# Side-chain requirements for a minibinder against a halobacterial HEPN domain

The site on this HEPN domain-containing protein from Halobacteria poses a problem of mixed chemistry. Its largely helical surface places tyrosine and histidine rings among small and charged side chains, so a binder must cover nonpolar patches while accommodating the polar groups beside them. All structures and binding outcomes here are computational predictions, and none comes from an experiment.

Target sequence: MINRLYYPAFHSVQAALYDRGFEPTSHGGVLSLFGSEIISVGDAPRRDGRFFSKLSELRQQADYGYNELEEDIDALHSRTQELVADMETLCTVSE

Starting binder sequence: NEEDEDERYEEIDEMLQSIYSSIIKVAKSDPSPEEVEKFFPDLQKDLKKIAKFIVDELMIAGFRIMKKYFIKQVKKIKKRAKQ

Co-folded model of the target and the binder:
Amino acid sequence: MINRLYYPAFHSVQAALYDRGFEPTSHGGVLSLFGSEIISVGDAPRRDGRFFSKLSELRQQADYGYNELEEDIDALHSRTQELVADMETLCTVSE
Amino acid sequence: NEEDEDERYEEIDEMLQSIYSSIIKVAKSDPSPEEVEKFFPDLQKDLKKIAKFIVDELMIAGFRIMKKYFIKQVKKIKKRAKQ
């Protein structure tokens, strides 16, 4: 369930970082660089940074075998679509 | 079931990371034009394989962004190798 949202977000963020010359090799590295190199410089709204951090946390919680989400899955899906679209915009502009 | 779906997403991620690693390795090797020409068909074959596994619109969108990056980097490597 959560991986359907996390991996599209992760790959989109990862691609945006690659396009900027970064070479993150871990999930934690991607999360950290997203915050410092995209969010903090203002290239994407801060809510994208908070949301990707939330997705990363939800993915880790699923590793403990707890699959009930307190969150509305349709809302999570919509926020994921927004994040992915924001990253695609960043990559297109940097051409 | 949910476990099978998780394996699919993880497998797709592993394939994408493998492609990324291969591109970085080739870029750092200072390849000849012939080496780049051999690499490009292999890249396209791998991308086609991944595309066949993806049936989710969100994964398609993320894959599209990564695919653009991979192709752009190989084109840059090819251009540099000709100089």

The 83-residue binder meets the target through helices 1 and 3. Each design adds one binder mutation to the baseline, the best design up to that point, and is compared with it.

## The target's N-terminal edge

Due to E5R, the predicted interaction is undermined. Binder Glu5, in helix 1, makes no steady target contact, whereas arginine brings a positive charge close to target Arg4. Repulsion is the likely cost, and Glu5 stays.

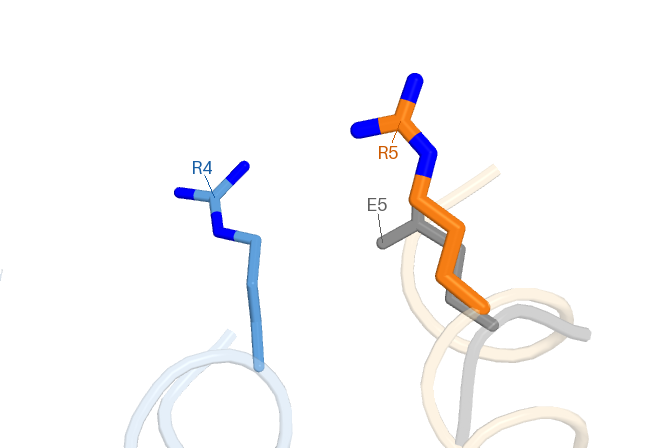
E5R beside target Arg4, with the old side chain in gray, the new one in orange and the target in blue. These views use one predicted model apiece and draw its polar contacts as dashes; the discussion ignores those that don't recur across predictions.

Taken on its own, D6E appears binding-neutral in the model. Binder Asp6 hydrogen-bonds to target Asn3. The longer glutamate keeps that bond, rests against Asn3 and also bonds to the target's Met1 backbone. The extra reach brings no evident benefit, so Asp6 stays.

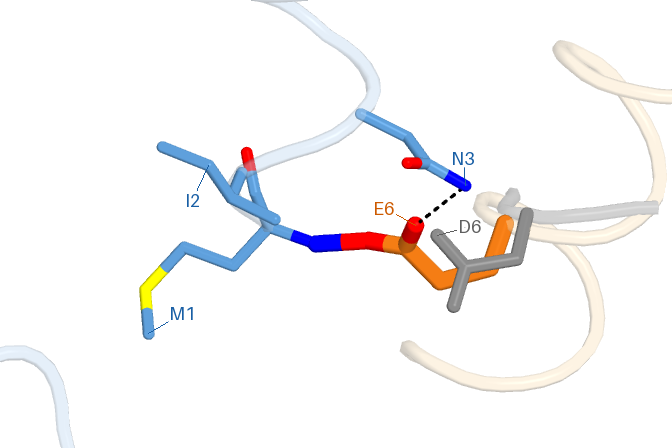
D6E with target Met1, Ile2 and Asn3.

## The target face from Tyr7 to Glu23

Introducing G62N is predicted to lower binding sharply. Binder Gly62, in helix 3, only grazes target Pro8, His11 and Val84. Asparagine presses against Pro8 while binder Met59 loses target Tyr7 and Pro8, and other contacts rearrange. The helices probably approach too closely here to admit this side chain, and glycine is retained.

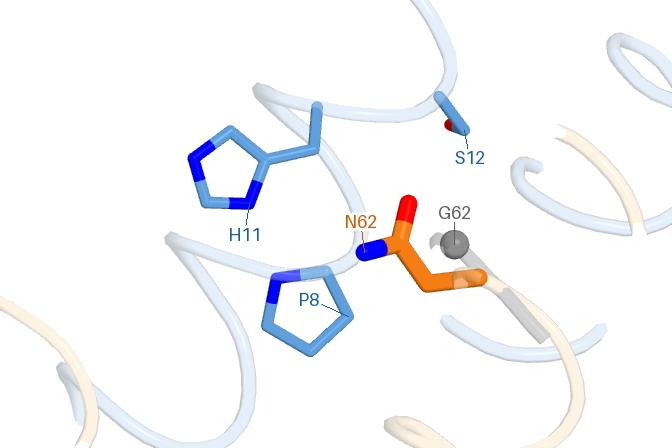
G62N with target Pro8, His11 and Ser12.

With I24R comes an improvement in predicted binding. Binder Ile24, in helix 1, scarcely reaches target Glu23, but the long, positive arginine forms a salt bridge with it. Binder Met66 also gains contact with target Gln14. Charge pairing plausibly explains the gain, and I24R enters the baseline.

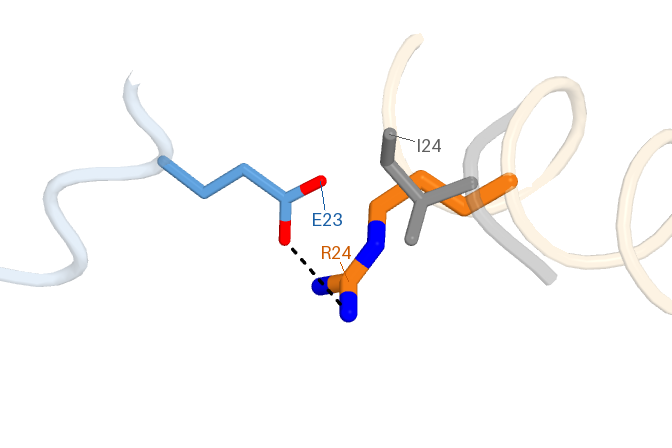
I24R with target Glu23.

The D13H variant is expected to be far less able to bind. Binder Asp13, in helix 1, lies against target Tyr7 and hydrogen-bonds to His11. Histidine keeps both contacts and adds target Phe10, but binder Gln17 loses its bond to target Tyr18, and Met66 its contact with Gln14. Added bulk or lost negative charge may be responsible, and the mutation is dropped.

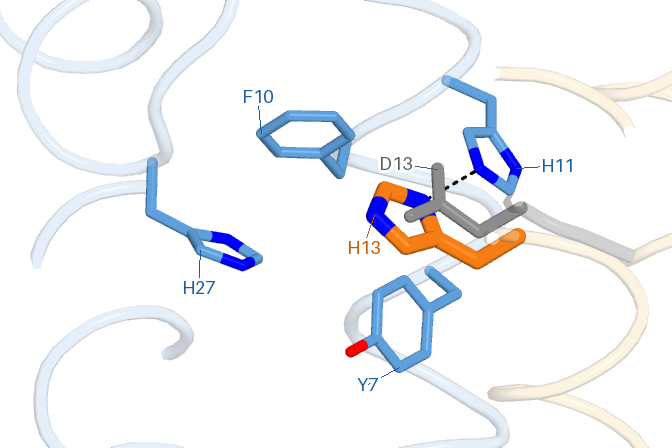
D13H with target Tyr7, Phe10, His11 and His27.

For Y20F, the computed verdict is an impaired binder. Binder Tyr20 sits against target Tyr18, and phenylalanine touches both Tyr18 and Gln14. The same Gln17 and Met66 contacts disappear as with D13H. The hydroxyl may help organize this polar neighborhood, although it has no identified bond to the target. Tyr20 stays.

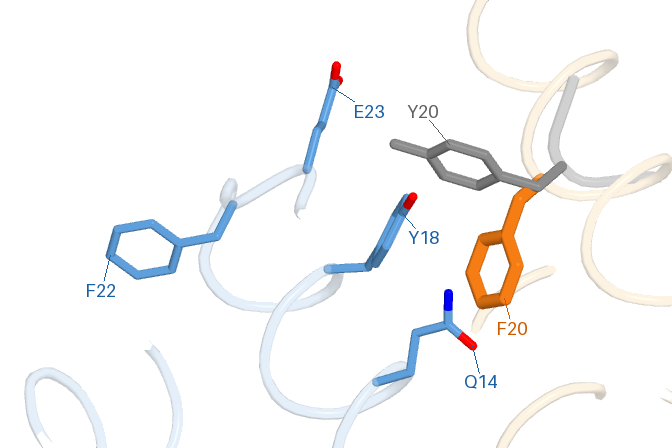
Y20F with target Gln14, Tyr18, Phe22 and Glu23.

Due to M66I, the modelled interaction is weakened. Binder Met66, in helix 3, spans target His11, Gln14, Ala15 and Tyr18, whereas the branched isoleucine reaches only His11. Binder Asp13 and Gln17 lose hydrogen bonds to target His11 and Tyr18, and Ile65 leaves target Ala15. Binder Tyr20, Arg24 and Met59 gain contacts, but the mutation is not adopted.

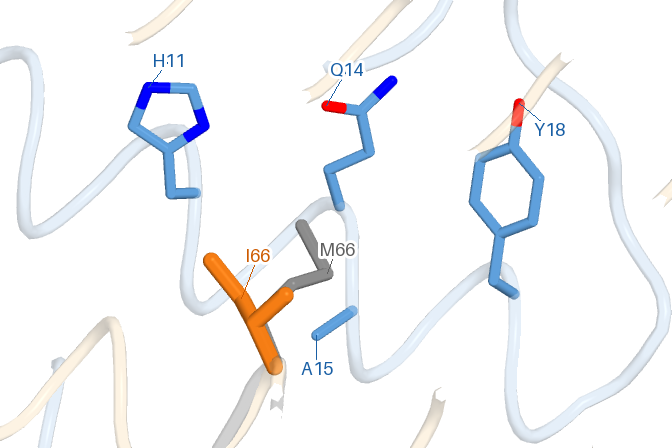
M66I with target His11, Gln14, Ala15 and Tyr18.

On its own, M66V appears to favor binding in the prediction. Valine also touches only target His11, with the same losses as isoleucine. Again, binder Tyr20 gains target Gln14 and Met59 gains His11. Such similar contacts do not explain the opposite outcomes, though valine, one carbon smaller, may fit more easily between the helices. M66V joins I24R in the baseline.

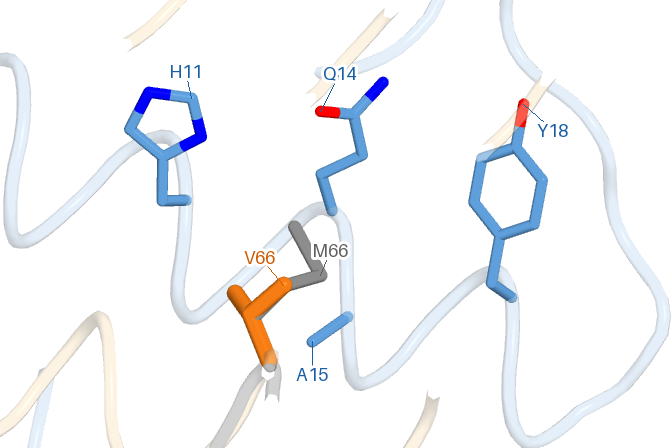
M66V with target His11, Gln14, Ala15 and Tyr18.

Introducing M59Y is expected to reduce binding greatly. Binder Met59, in helix 3, now covers target Tyr7, Pro8 and His11. Tyrosine keeps all three and hydrogen-bonds to His11, as does binder Asp13 once more. These contacts do not account for the decline, but a rigid ring may fit poorly where a flexible chain can adapt. Met59 stays.

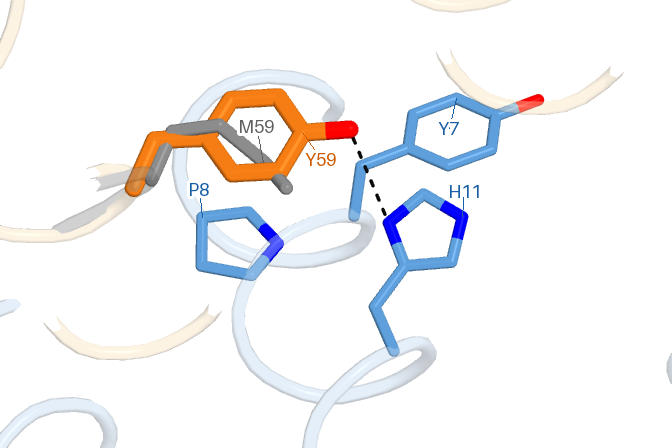
M59Y with target Tyr7, Pro8 and His11.

M59Q yields no appreciable shift in predicted binding. Glutamine gives up methionine's packing and only brushes target Pro8. Meanwhile, binder Asp13 trades packing on target His11 for a hydrogen bond, and binder Lys28 pairs with target Glu23. These gains may offset the loss, or the position may simply tolerate a flexible, unbranched chain. The baseline is unchanged.

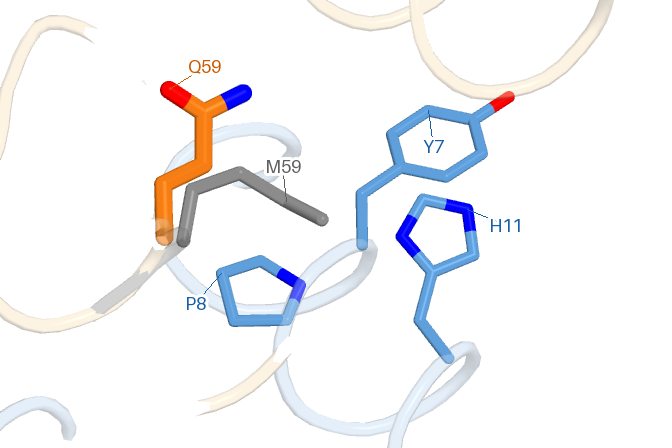
M59Q with target Tyr7, Pro8 and His11.

The D13P variant is predicted to bind much less well. Proline keeps aspartate's contacts with target Tyr7 and His11 and adds Phe10. However, binder Asp6 loses its bond to target Asn3, Tyr9 leaves target Asn3 and Arg4, and Glu10 lies near the like-charged target Asp63. Proline cannot donate a backbone hydrogen bond and probably distorts helix 1, which a new salt bridge from binder Glu2 to target Arg4 does not make up for. Asp13 stays.

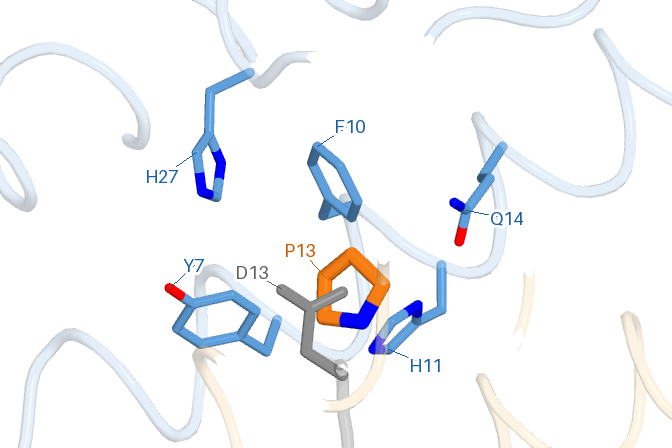
D13P with target Tyr7, Phe10, His11, Gln14 and His27.

## The target's C-terminal helix and the adjoining surface

For K72Y, the computed verdict is an equivalent binder. Binder Lys72, in helix 3, forms a salt bridge with target Asp19, while tyrosine merely skims target Ser94. This peripheral charge pair seems to contribute little, perhaps because water competes for it. Lys72 is retained.

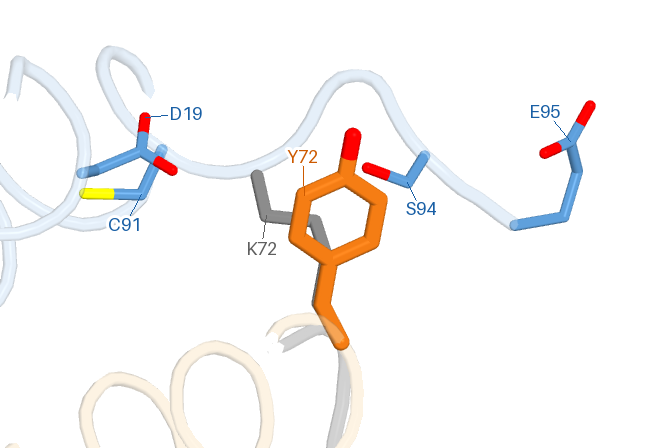
K72Y with target Asp19, Cys91, Ser94 and Glu95.

Due to D13T, the predicted interaction is diminished. Threonine touches and hydrogen-bonds to target His11 but loses aspartate's contact with Tyr7. Binder Asp6 comes near the like-charged target Asp63, while Glu10 and Ile65 gain contacts. Histidine, proline and threonine all remove a negative charge, suggesting that the carboxylate matters at position 13. Asp13 stays.

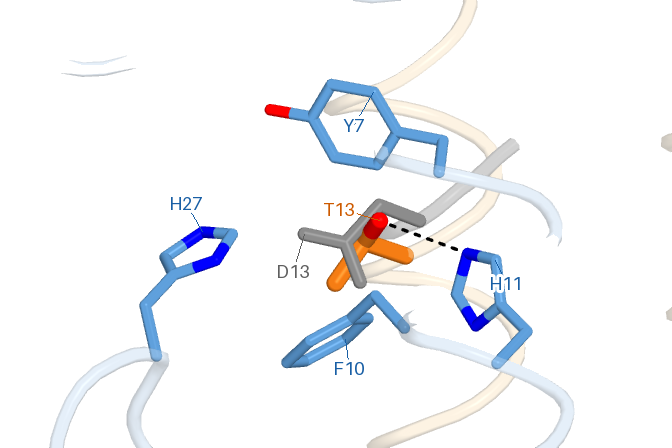
D13T with target Tyr7, Phe10, His11 and His27.

Taken alone, A61V appears neutral for computed binding. Binder Ala61, in helix 3, is just within reach of target Val84. Valine makes fuller nonpolar contact, and binder Asp13 regains its bond to target His11. There seems to be room for the larger group but little reward, so Ala61 stays.

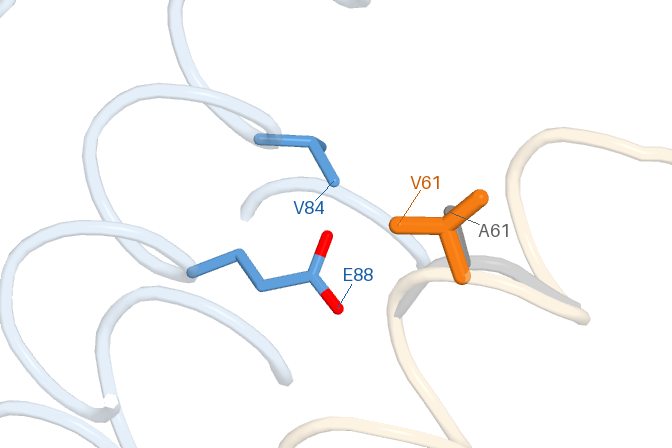
A61V with target Val84 and Glu88.

Introducing Y69V is predicted to raise binding. Binder Tyr69, in helix 3, touches target Tyr18 and Asp19, and the smaller valine reaches Ala15 and Cys91 as well. Binder Ile65 gains target Val84, while Lys68 hydrogen-bonds to target Thr92 and Lys72 to the Cys91 backbone. Removing the ring probably lets helix 3 settle closer to the target. Y69V is added to the baseline.

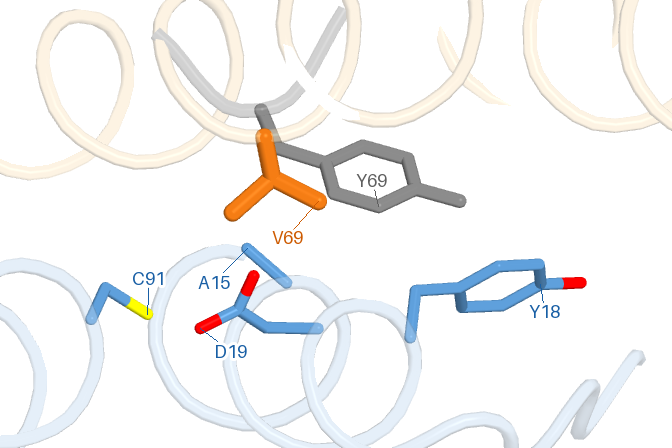
Y69V with target Ala15, Tyr18, Asp19 and Cys91.

K68R brings no clear change in modelled binding. Binder Lys68 bonds to target Thr92 and pairs with Glu95, whereas arginine pairs with Glu88. Binder Gln73 gains packing against target Tyr18 as Arg24 loses its bond to that residue. Either positive side chain apparently finds a partner on this acidic edge, and Lys68 stays.

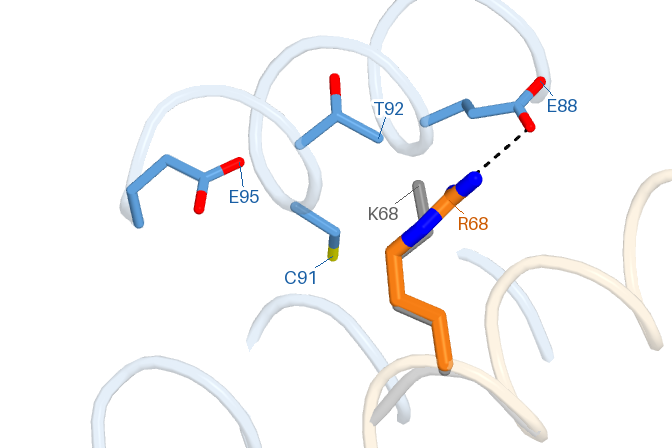
K68R with target Glu88, Cys91, Thr92 and Glu95.

The D6N variant is expected to be about as able to bind as the baseline. Asparagine preserves the hydrogen bond from binder position 6 to target Asn3. Together with D6E, this suggests that a polar partner suffices regardless of charge. Asp6 is kept.

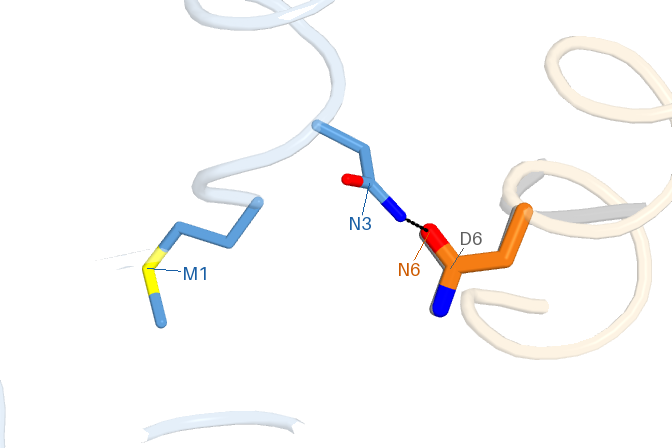
D6N with target Met1 and Asn3.

For R64L, the prediction is a comparable binder. Binder Arg64, in helix 3, forms a salt bridge with target Glu88, while leucine has no lasting target contact. Binder Arg24 and Gln73 lose hydrogen bonds to target Tyr18, but Val66, Phe70 and Lys72 gain packing. The bridge appears dispensable or compensated, and Arg64 stays.

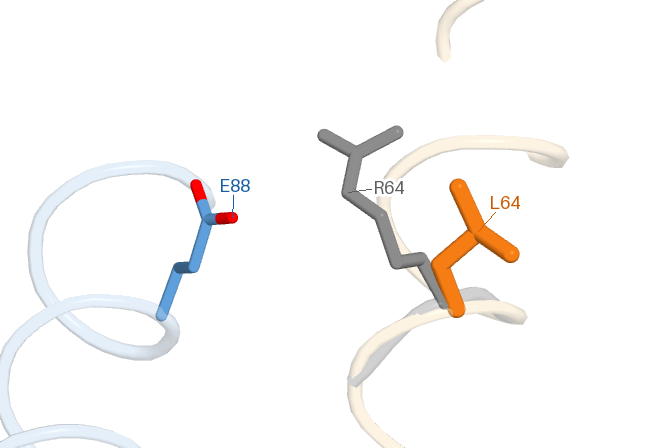
R64L with target Glu88.

## The whole interface

The best design is I24R+M66V+Y69V. It is predicted to bind far better than the starting design, and its interface is modelled with confidence.

Final binder sequence: NEEDEDERYEEIDEMLQSIYSSIRKVAKSDPSPEEVEKFFPDLQKDLKKIAKFIVDELMIAGFRIVKKVFIKQVKKIKKRAKQ

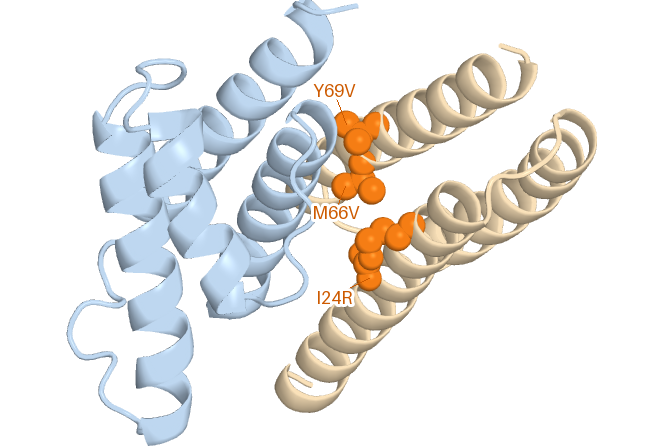
The final complex, with the target in pale blue, the binder in pale orange and the mutated side chains as orange spheres.

Along binder helix 3, the predictions favor compact residues facing the target: glycine at 62, valine at 66 against target His11, and valine at 69 among target Ala15, Tyr18, Asp19 and Cys91. Position 59 accepts flexible methionine or glutamine. Binder Leu58 and Ile65 supply broad nonpolar contact, although neither was varied.

Along helix 1, they favor aspartate at 13 beside target Tyr7 and His11, tyrosine at 20 against Gln14 and Tyr18, and arginine at 24. That arginine first pairs with target Glu23, but in the final model it rests against Glu23 and hydrogen-bonds to Tyr18. Binder position 6 accepts several polar partners for target Asn3, and the salt bridges from positions 64 and 72 each appear expendable.

The predictions disfavor positive charge at binder position 5 near target Arg4, a bulky ring at 59, asparagine at 62, isoleucine at 66, phenylalanine at 20, and histidine, threonine or proline at 13. Overall, they favor a close fit between the helices over simply adding contacts.